Client: An arginine on the target's last helix sits between aspartates from my 70-residue minibinder. The target is an ECF-subfamily RNA polymerase sigma factor from Myxococcaceae.

Its sequence is: MSTAELTILLAGVREGDASARDALMAATYQELRLMALAVEPDDDGTHASLQPTALVQEAWTRLLEDGAALQDRGPFFRAAARAIRRVLVDRARARALQRSGTRHERVSLHPPDEESPASLELDVLRLEEVLVELESFQPRLARWVELRYFTGLSLAEAANALDVSQATASRDWSYVRTWLTEQLSH

The starting binder is: MTERQRTHAEIFRKALEKARRYGTPEDVARLQRAYRAVRRDPDDQDAIDALLDMALYIFILVVLGARARQ

Predicted starting complex, target first:
Amino acid sequence: MSTAELTILLAGVREGDASARDALMAATYQELRLMALAVEPDDDGTHASLQPTALVQEAWTRLLEDGAALQDRGPFFRAAARAIRRVLVDRARARALQRSGTRHERVSLHPPDEESPASLELDVLRLEEVLVELESFQPRLARWVELRYFTGLSLAEAANALDVSQATASRDWSYVRTWLTEQLSH
Amino acid sequence: MTERQRTHAEIFRKALEKARRYGTPEDVARLQRAYRAVRRDPDDQDAIDALLDMALYIFILVVLGARARQ
């Protein structure tokens, strides 16, 4: 979706235009869904369904609650990235808590080494821990991760959303790539 | 083996574990090809960058994609 199209839609949503809100939701759904489709097998055409996933719908709801996100394209993508991140982390935390508090007898019978939903939940929480650490000393670098991976923006698009030069983008991404792979390999 | 080479091997080993758990056979094959290129020339920065890019794809997008389907 072009910058001009997004700007027009955001203005309409601020004015209460229901048609603009529906169009923004449709456009946002395509951007947010790119992450969910990154691992799917060949499902072009029929699986390009317009029906959003539960994840995308939950992230959309949180995004609409953020009035600052509706001011411009850059703030919009940053808020969308954060919304997706928050939904994923909240779901992982809720499932981890549910497993620890309610399944004592079942846990004692469960095979210990199997790949399980709990293992996936821990991997999501580990990613969040690493991002929180990165944000604590280099907030802009954390924004690169959010924009590139949670919204699927290209490096050029993320650089535009962050209002940084191509040279800065290249340097920042080189650092993030090295640092993040090292942290996530532990 | 240098410390850097040990780091690349550990990144590869961890990414392979996740690719096998959450990814596709093509993800595994792409990761293996990237690491083989680094092993062929450990000073080839383009090969190193490709390995790190593939590992990040696996650590983040493959894991998050698996979560999104649930």
């Amino acid at each position: 979706m072009s910058t001009a199209e997004l700007t027009i839609l955001l203005a309409g949503v601020r004015e209460g235009d229901a048609s603009a809100r529906d169009a923004l939701m449709a456009a946002t759904y395509q951007e947010l869904r790119l992450m969910a489709l990154a691992v799917e097998p060949d499902d072009d055409g029929t699986h390009a369904s317009l029906q959003p996933t539960a994840l995308v719908q939950e992230a959309w709801t949180r995004l609409l609650e953020d009035g600052a996100a509706l001011q411009d394209r850059g703030p919009f993508f940053r808020a969308a990235a954060r919304a997706i991140r928050r939904v994923l982390v909240d779901r992982a935390r809720a499932r981890a808590l549910q497993r620890s508090g309610t399944r004592h007898e079942r846990v004692s019978l469960h095979p210990p080494d199997e790949e399980s939903p709990a293992s996936l939940e821990l991997d999501v929480l580990r990613l969040e821990e690493v991002l929180v650490e990165l944000e604590s000393f280099q907030p802009r670098l954390a924004r690169w991760v959010e924009l590139r991976y949670f919204t699927g923006l290209s490096l050029a698009e993320a650089a535009n959303a962050l209002d940084v030069s191509q040279a800065t983008a290249s340097r920042d991404w080189s650092y993030v790539r090295t640092w993040l792979t090292e942290q996530l390999s532990h | 083996m240098t410390e850097r080479q040990r780091t690349h091997a550990e990144i590869f080993r961890k990414a392979l574990e996740k690719a096998r758990r959450y990814g596709t056979p093509e993800d595994v094959a792409r990761l293996q090809r990237a690491y083989r290129a680094v092993r062929r020339d450990p000073d080839d920065q383009d090969a190193i960058d490709a390995l790190l890019d593939m590992a990040l794809y696996i650590f983040i997008l493959v894991v998050l994609g698996a979560r999104a389907r649930q």

Consultant: That is target R177, salt-bridged to binder D49 and D53. The structures and binding changes here are all computed, with no measurement to confirm them. Each design is compared with the best so far, the baseline.

Client: Does K18E with L52R cost us anything in binding?

Consultant: Yes, a great deal of predicted binding. In the binder's first helix, K18 forms a salt bridge with target D123, and in its third, L52 rests against target R177 and T181. The variant has no reliable pose, but each replacement would bring like charges together, so either could be responsible.

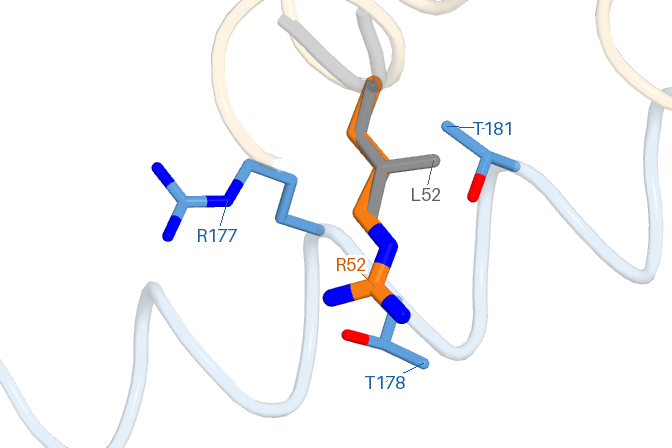
L52R overlaid on the earlier pose near target R177, T178 and T181, with the old side chain gray, the new one orange and target residues blue. In every panel, a dashed line is a polar contact in that particular model; some don't hold up in repeat predictions, and the text doesn't count them.

Client: Does F59E enhance binding?

Consultant: No, it sharply reduces predicted binding. F59, in the binder's third helix, lies against target L184 and S185. The new contacts are uncertain, but glutamate probably puts a charge where the leucine needs nonpolar cover.

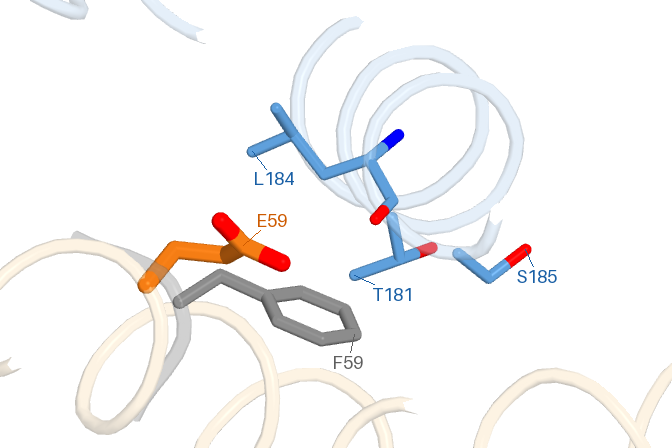
F59E overlaid on the earlier pose, with target T181, L184 and S185.

Client: Do Y22W and L56S make this a better binder?

Consultant: No, a far worse one in the predictions, with no dependable pose. First-helix Y22 hydrogen-bonds to target S119, D123 and the L120 backbone, while third-helix L56 nestles against target R177, L180 and T181. Tryptophan lacks the tyrosine hydroxyl and serine lacks leucine's bulk, so both may contribute.

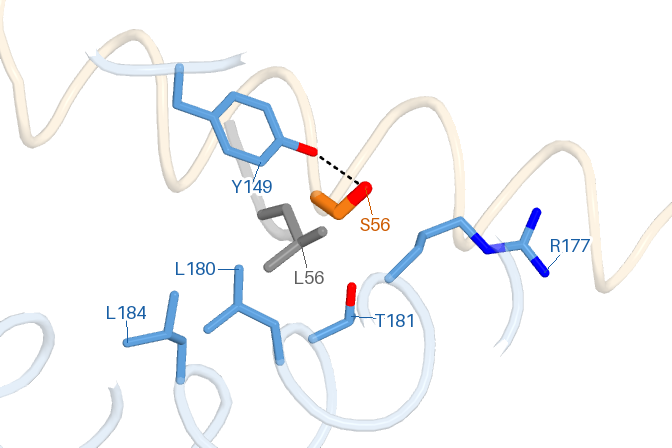
L56S among target Y149, R177, L180, T181 and L184.

Client: What happens to binding with V62F?

Consultant: It is predicted to fall steeply. V62, in the binder's third helix, has no lasting target contact, and the variant cannot be placed reliably, so contacts don't explain this. Perhaps the rigid ring doesn't fit.

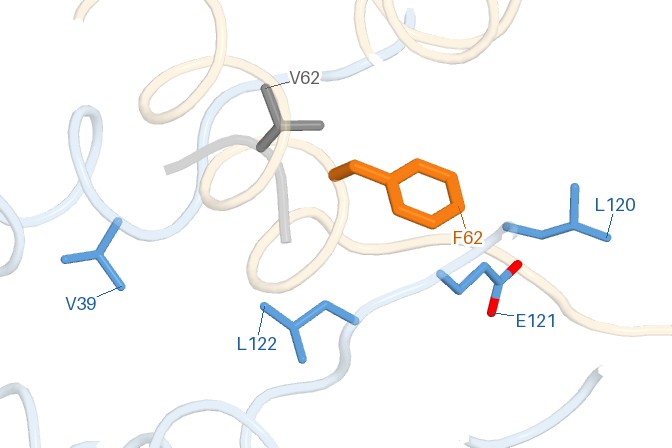
V62F with target V39, L120, E121 and L122.

Client: Evaluate the effect of I11N with D53E on affinity.

Consultant: Predicted affinity decreases greatly, leaving no clear pose. First-helix I11 sits against target T181 and S185, and asparagine would make that contact polar. Glutamate keeps the charge of third-helix D53, but its extra length might disturb the bridge to target R177. This design cannot separate the effects.

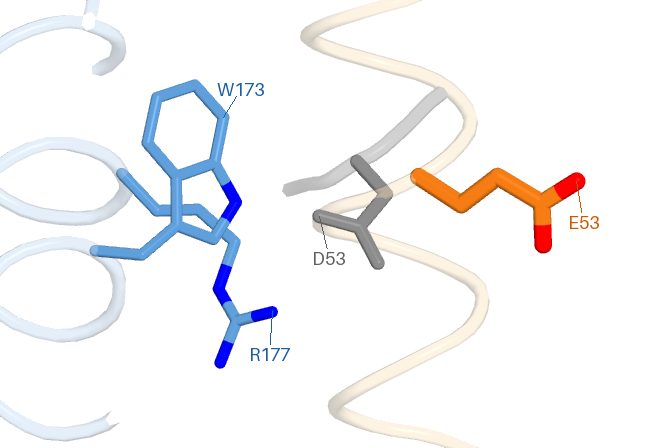
D53E overlaid on the earlier pose, beside target W173 and R177.

Client: Do L56E and F59L cost us any binding?

Consultant: Yes, the computed loss is large, and the pose is unresolved. Glutamate at binder position 56 might pair with target R177, but would also bury charge against L180. Leucine at 59 stays nonpolar, yet may cover target L184 less well than the ring.

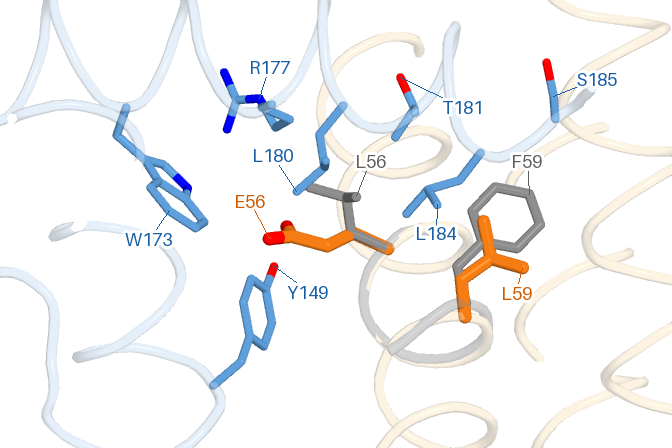
L56E and F59L overlaid on the earlier pose, with target residues including R177, L180 and L184.

Client: Does I11K enhance binding?

Consultant: No, modelled binding is much reduced, with no trustworthy pose. This replacement comes alone, so binder position 11 itself matters. A flexible, charged lysine probably cannot reproduce isoleucine's compact fit against target T181 and S185.

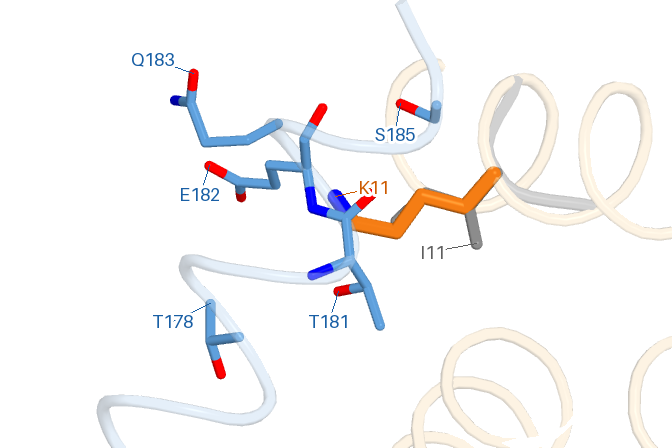
I11K overlaid on the earlier pose, near target T181, E182 and S185.

Client: Do V62L and L64Y make a better binder?

Consultant: Yes, they are predicted to, and both enter the baseline. In the third helix, L64 touches target M35, L88, L127 and F150. Tyrosine trades M35 for V124 and adds a hydrogen bond to target E128. L62, like valine, has no persistent target contact. Elsewhere, binder F59 loses touch with target S185, and binder I60 with target L184. The hydrogen bond looks attractive, but this design alone credits neither replacement.

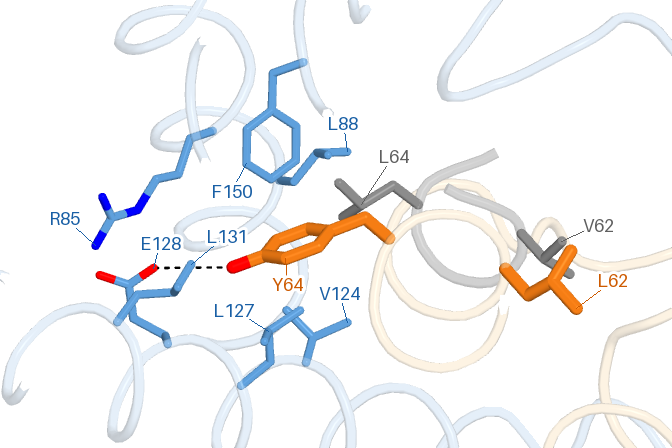
L64Y and V62L, with target residues including L88, V124, L127, E128 and F150.

Client: What happens with I11R and L61F?

Consultant: Expected binding goes far down, and no pose is convincing. Arginine again replaces the isoleucine beside target T181 and S185 with a long, charged chain, which makes it a suspect. Third-helix L61 leans on target Y149, however, and phenylalanine could crowd that contact.

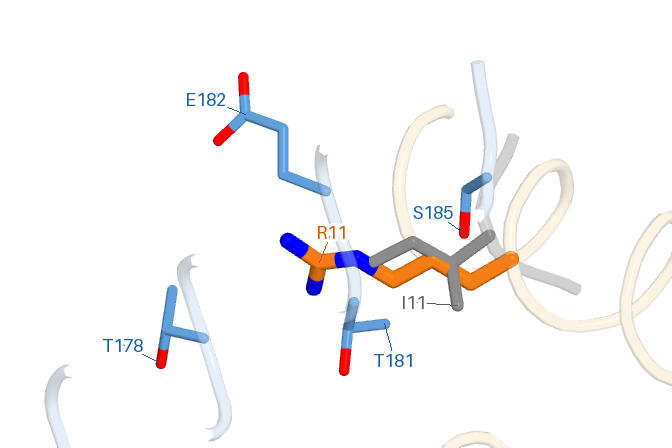
I11R with target T178, T181, E182 and S185.

Client: Evaluate the effect of Y64L on affinity.

Consultant: There is no discernible effect on predicted affinity, so the baseline keeps Y64. Leucine retains target L88, L127 and F150, but gives up V124 and the E128 hydrogen bond. Binder L56, F59 and R67 pick up contacts with target Y149, S185 and R95, respectively. The hydrogen bond thus seems dispensable, which points to V62L for the earlier gain. Contacts don't explain that, though leucine generally suits a helix better than valine does.

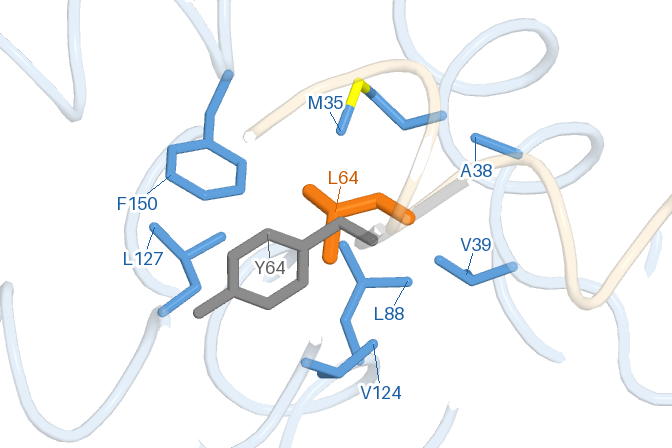
Y64L with target residues including L88, V124, L127 and F150.

Client: Does I11K with R69K cost us anything?

Consultant: Yes, much of the predicted binding, along with any reliable pose. R69, late in the binder's third helix, has no stable target contact, and lysine preserves its charge. I11K is damaging alone, so lost packing on target T181 and S185 is the likelier cause.

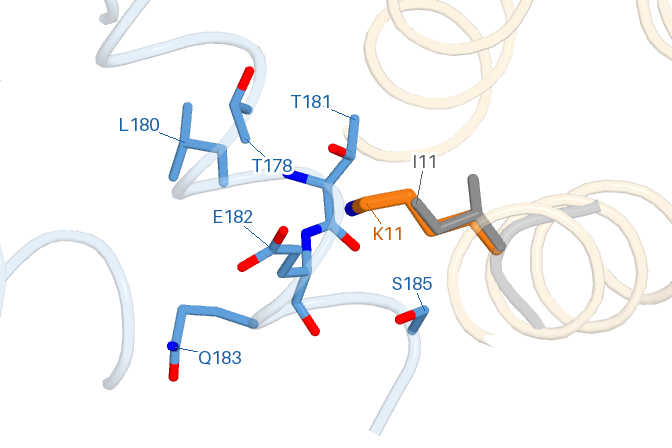
I11K overlaid on the earlier pose, with target residues including T178, T181 and S185.

Client: Does E10R enhance binding?

Consultant: Yes, it enhances predicted binding and joins the baseline. First-helix E10 only grazes target S185, whereas arginine lies against it and forms a hydrogen bond. Its longer reach and hydrogen-bond donors probably suit this end of the target helix.

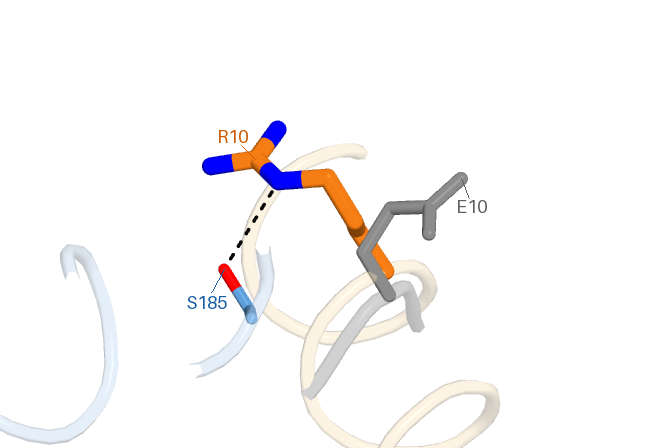
E10R beside target S185.

Client: Do Y64L and R67E make this a better binder?

Consultant: Yes, by prediction, and both are carried forward. In the baseline, third-helix R67 merely brushes target A38 and V39. The pose now shifts, and E67 forms a salt bridge with target R95, makes a backbone hydrogen bond with R91, and fits against L88, A92, L120 and V124. Binder A66 and Q70 also reach target L120. L64 again keeps target L88, L127 and F150 while losing V124 and E128. Since Y64L alone makes little difference, the charge reversal probably drives the gain by complementing the target's arginines.

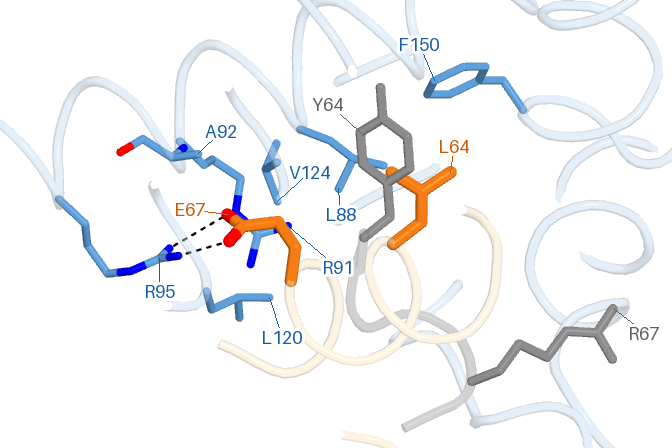
Y64L and R67E, with target residues including L88, R91, R95, L120 and F150.

Client: What happens to binding with D49W?

Consultant: It is expected to drop sharply. D49, in the binder's third helix, both touches target R177 and pairs with its charge. The new contacts are uncertain, but tryptophan cannot keep the salt bridge, and its bulk may get in the way.

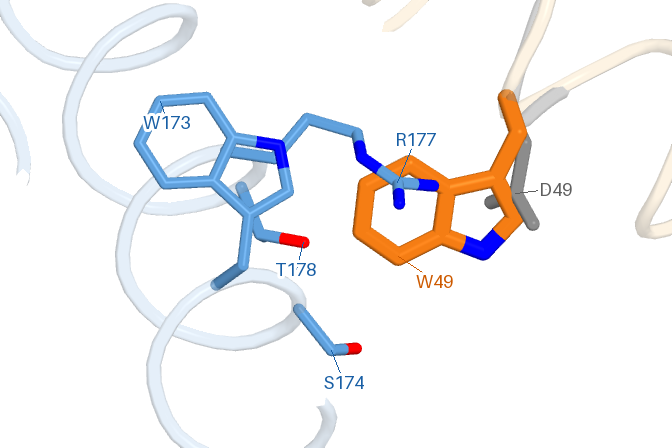
D49W overlaid on the earlier pose, with target W173, S174, R177 and T178.

Client: Evaluate the effect of L56F with L61M on affinity.

Consultant: Computed affinity decreases, though less severely than with D49W. Binder F56 keeps leucine's contacts with target Y149, R177 and L180, but exchanges T181 for W173. Binder L52 also loses T181, while M61 still meets target Y149. The ring may loosen packing around T181, but methionine could share the blame.

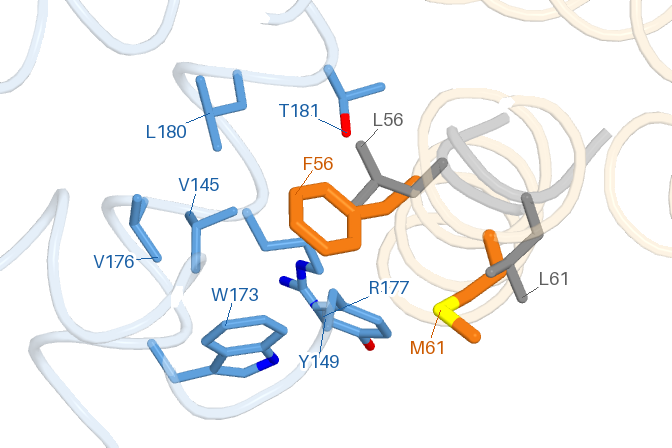
L56F and L61M, with target residues including Y149, W173, R177, L180 and T181.

Client: Which design is best overall?

Consultant: The one carrying E10R, V62L and R67E, with position 64 back to leucine. It is predicted to bind far better than the start.

Its sequence is: MTERQRTHARIFRKALEKARRYGTPEDVARLQRAYRAVRRDPDDQDAIDALLDMALYIFILLVLGAEARQ

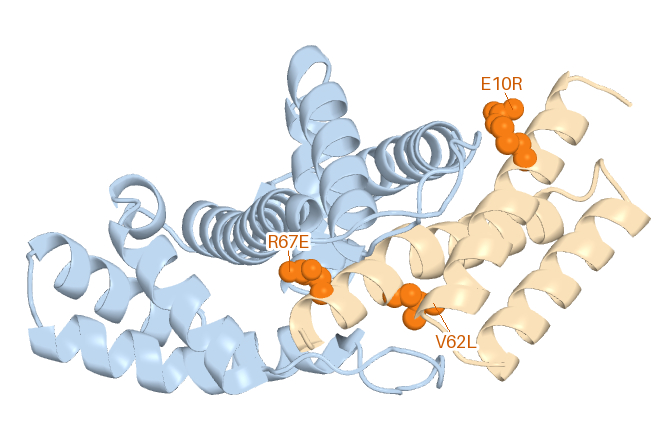
The final complex, with the target pale blue, the binder pale orange and side chains that differ from the start as orange spheres.

Client: So what does this target want from a binder?

Consultant: The predictions favor a nonpolar core with matched charges around it. In the core, they favor binder I11 against target T181 and S185, L56 against L180 and T181, and F59 against L184. Binder position 64 accepts leucine or tyrosine against target L88, L127 and F150, while position 62 seems to prefer leucine.

Around the edge, they favor arginine at binder position 10 for target S185, glutamate at 67 for R95, and aspartate at 49 for R177. The best design also keeps binder K18 and Y22 facing target D123, L52 and D53 facing R177, and L61 facing Y149, though these are only varied in paired replacements.

They disfavor charge at binder position 11 or 59 and bulky rings at 49 or 62. Less certainly, they argue against departing from leucine at 56 or setting like charges opposite target D123 and R177.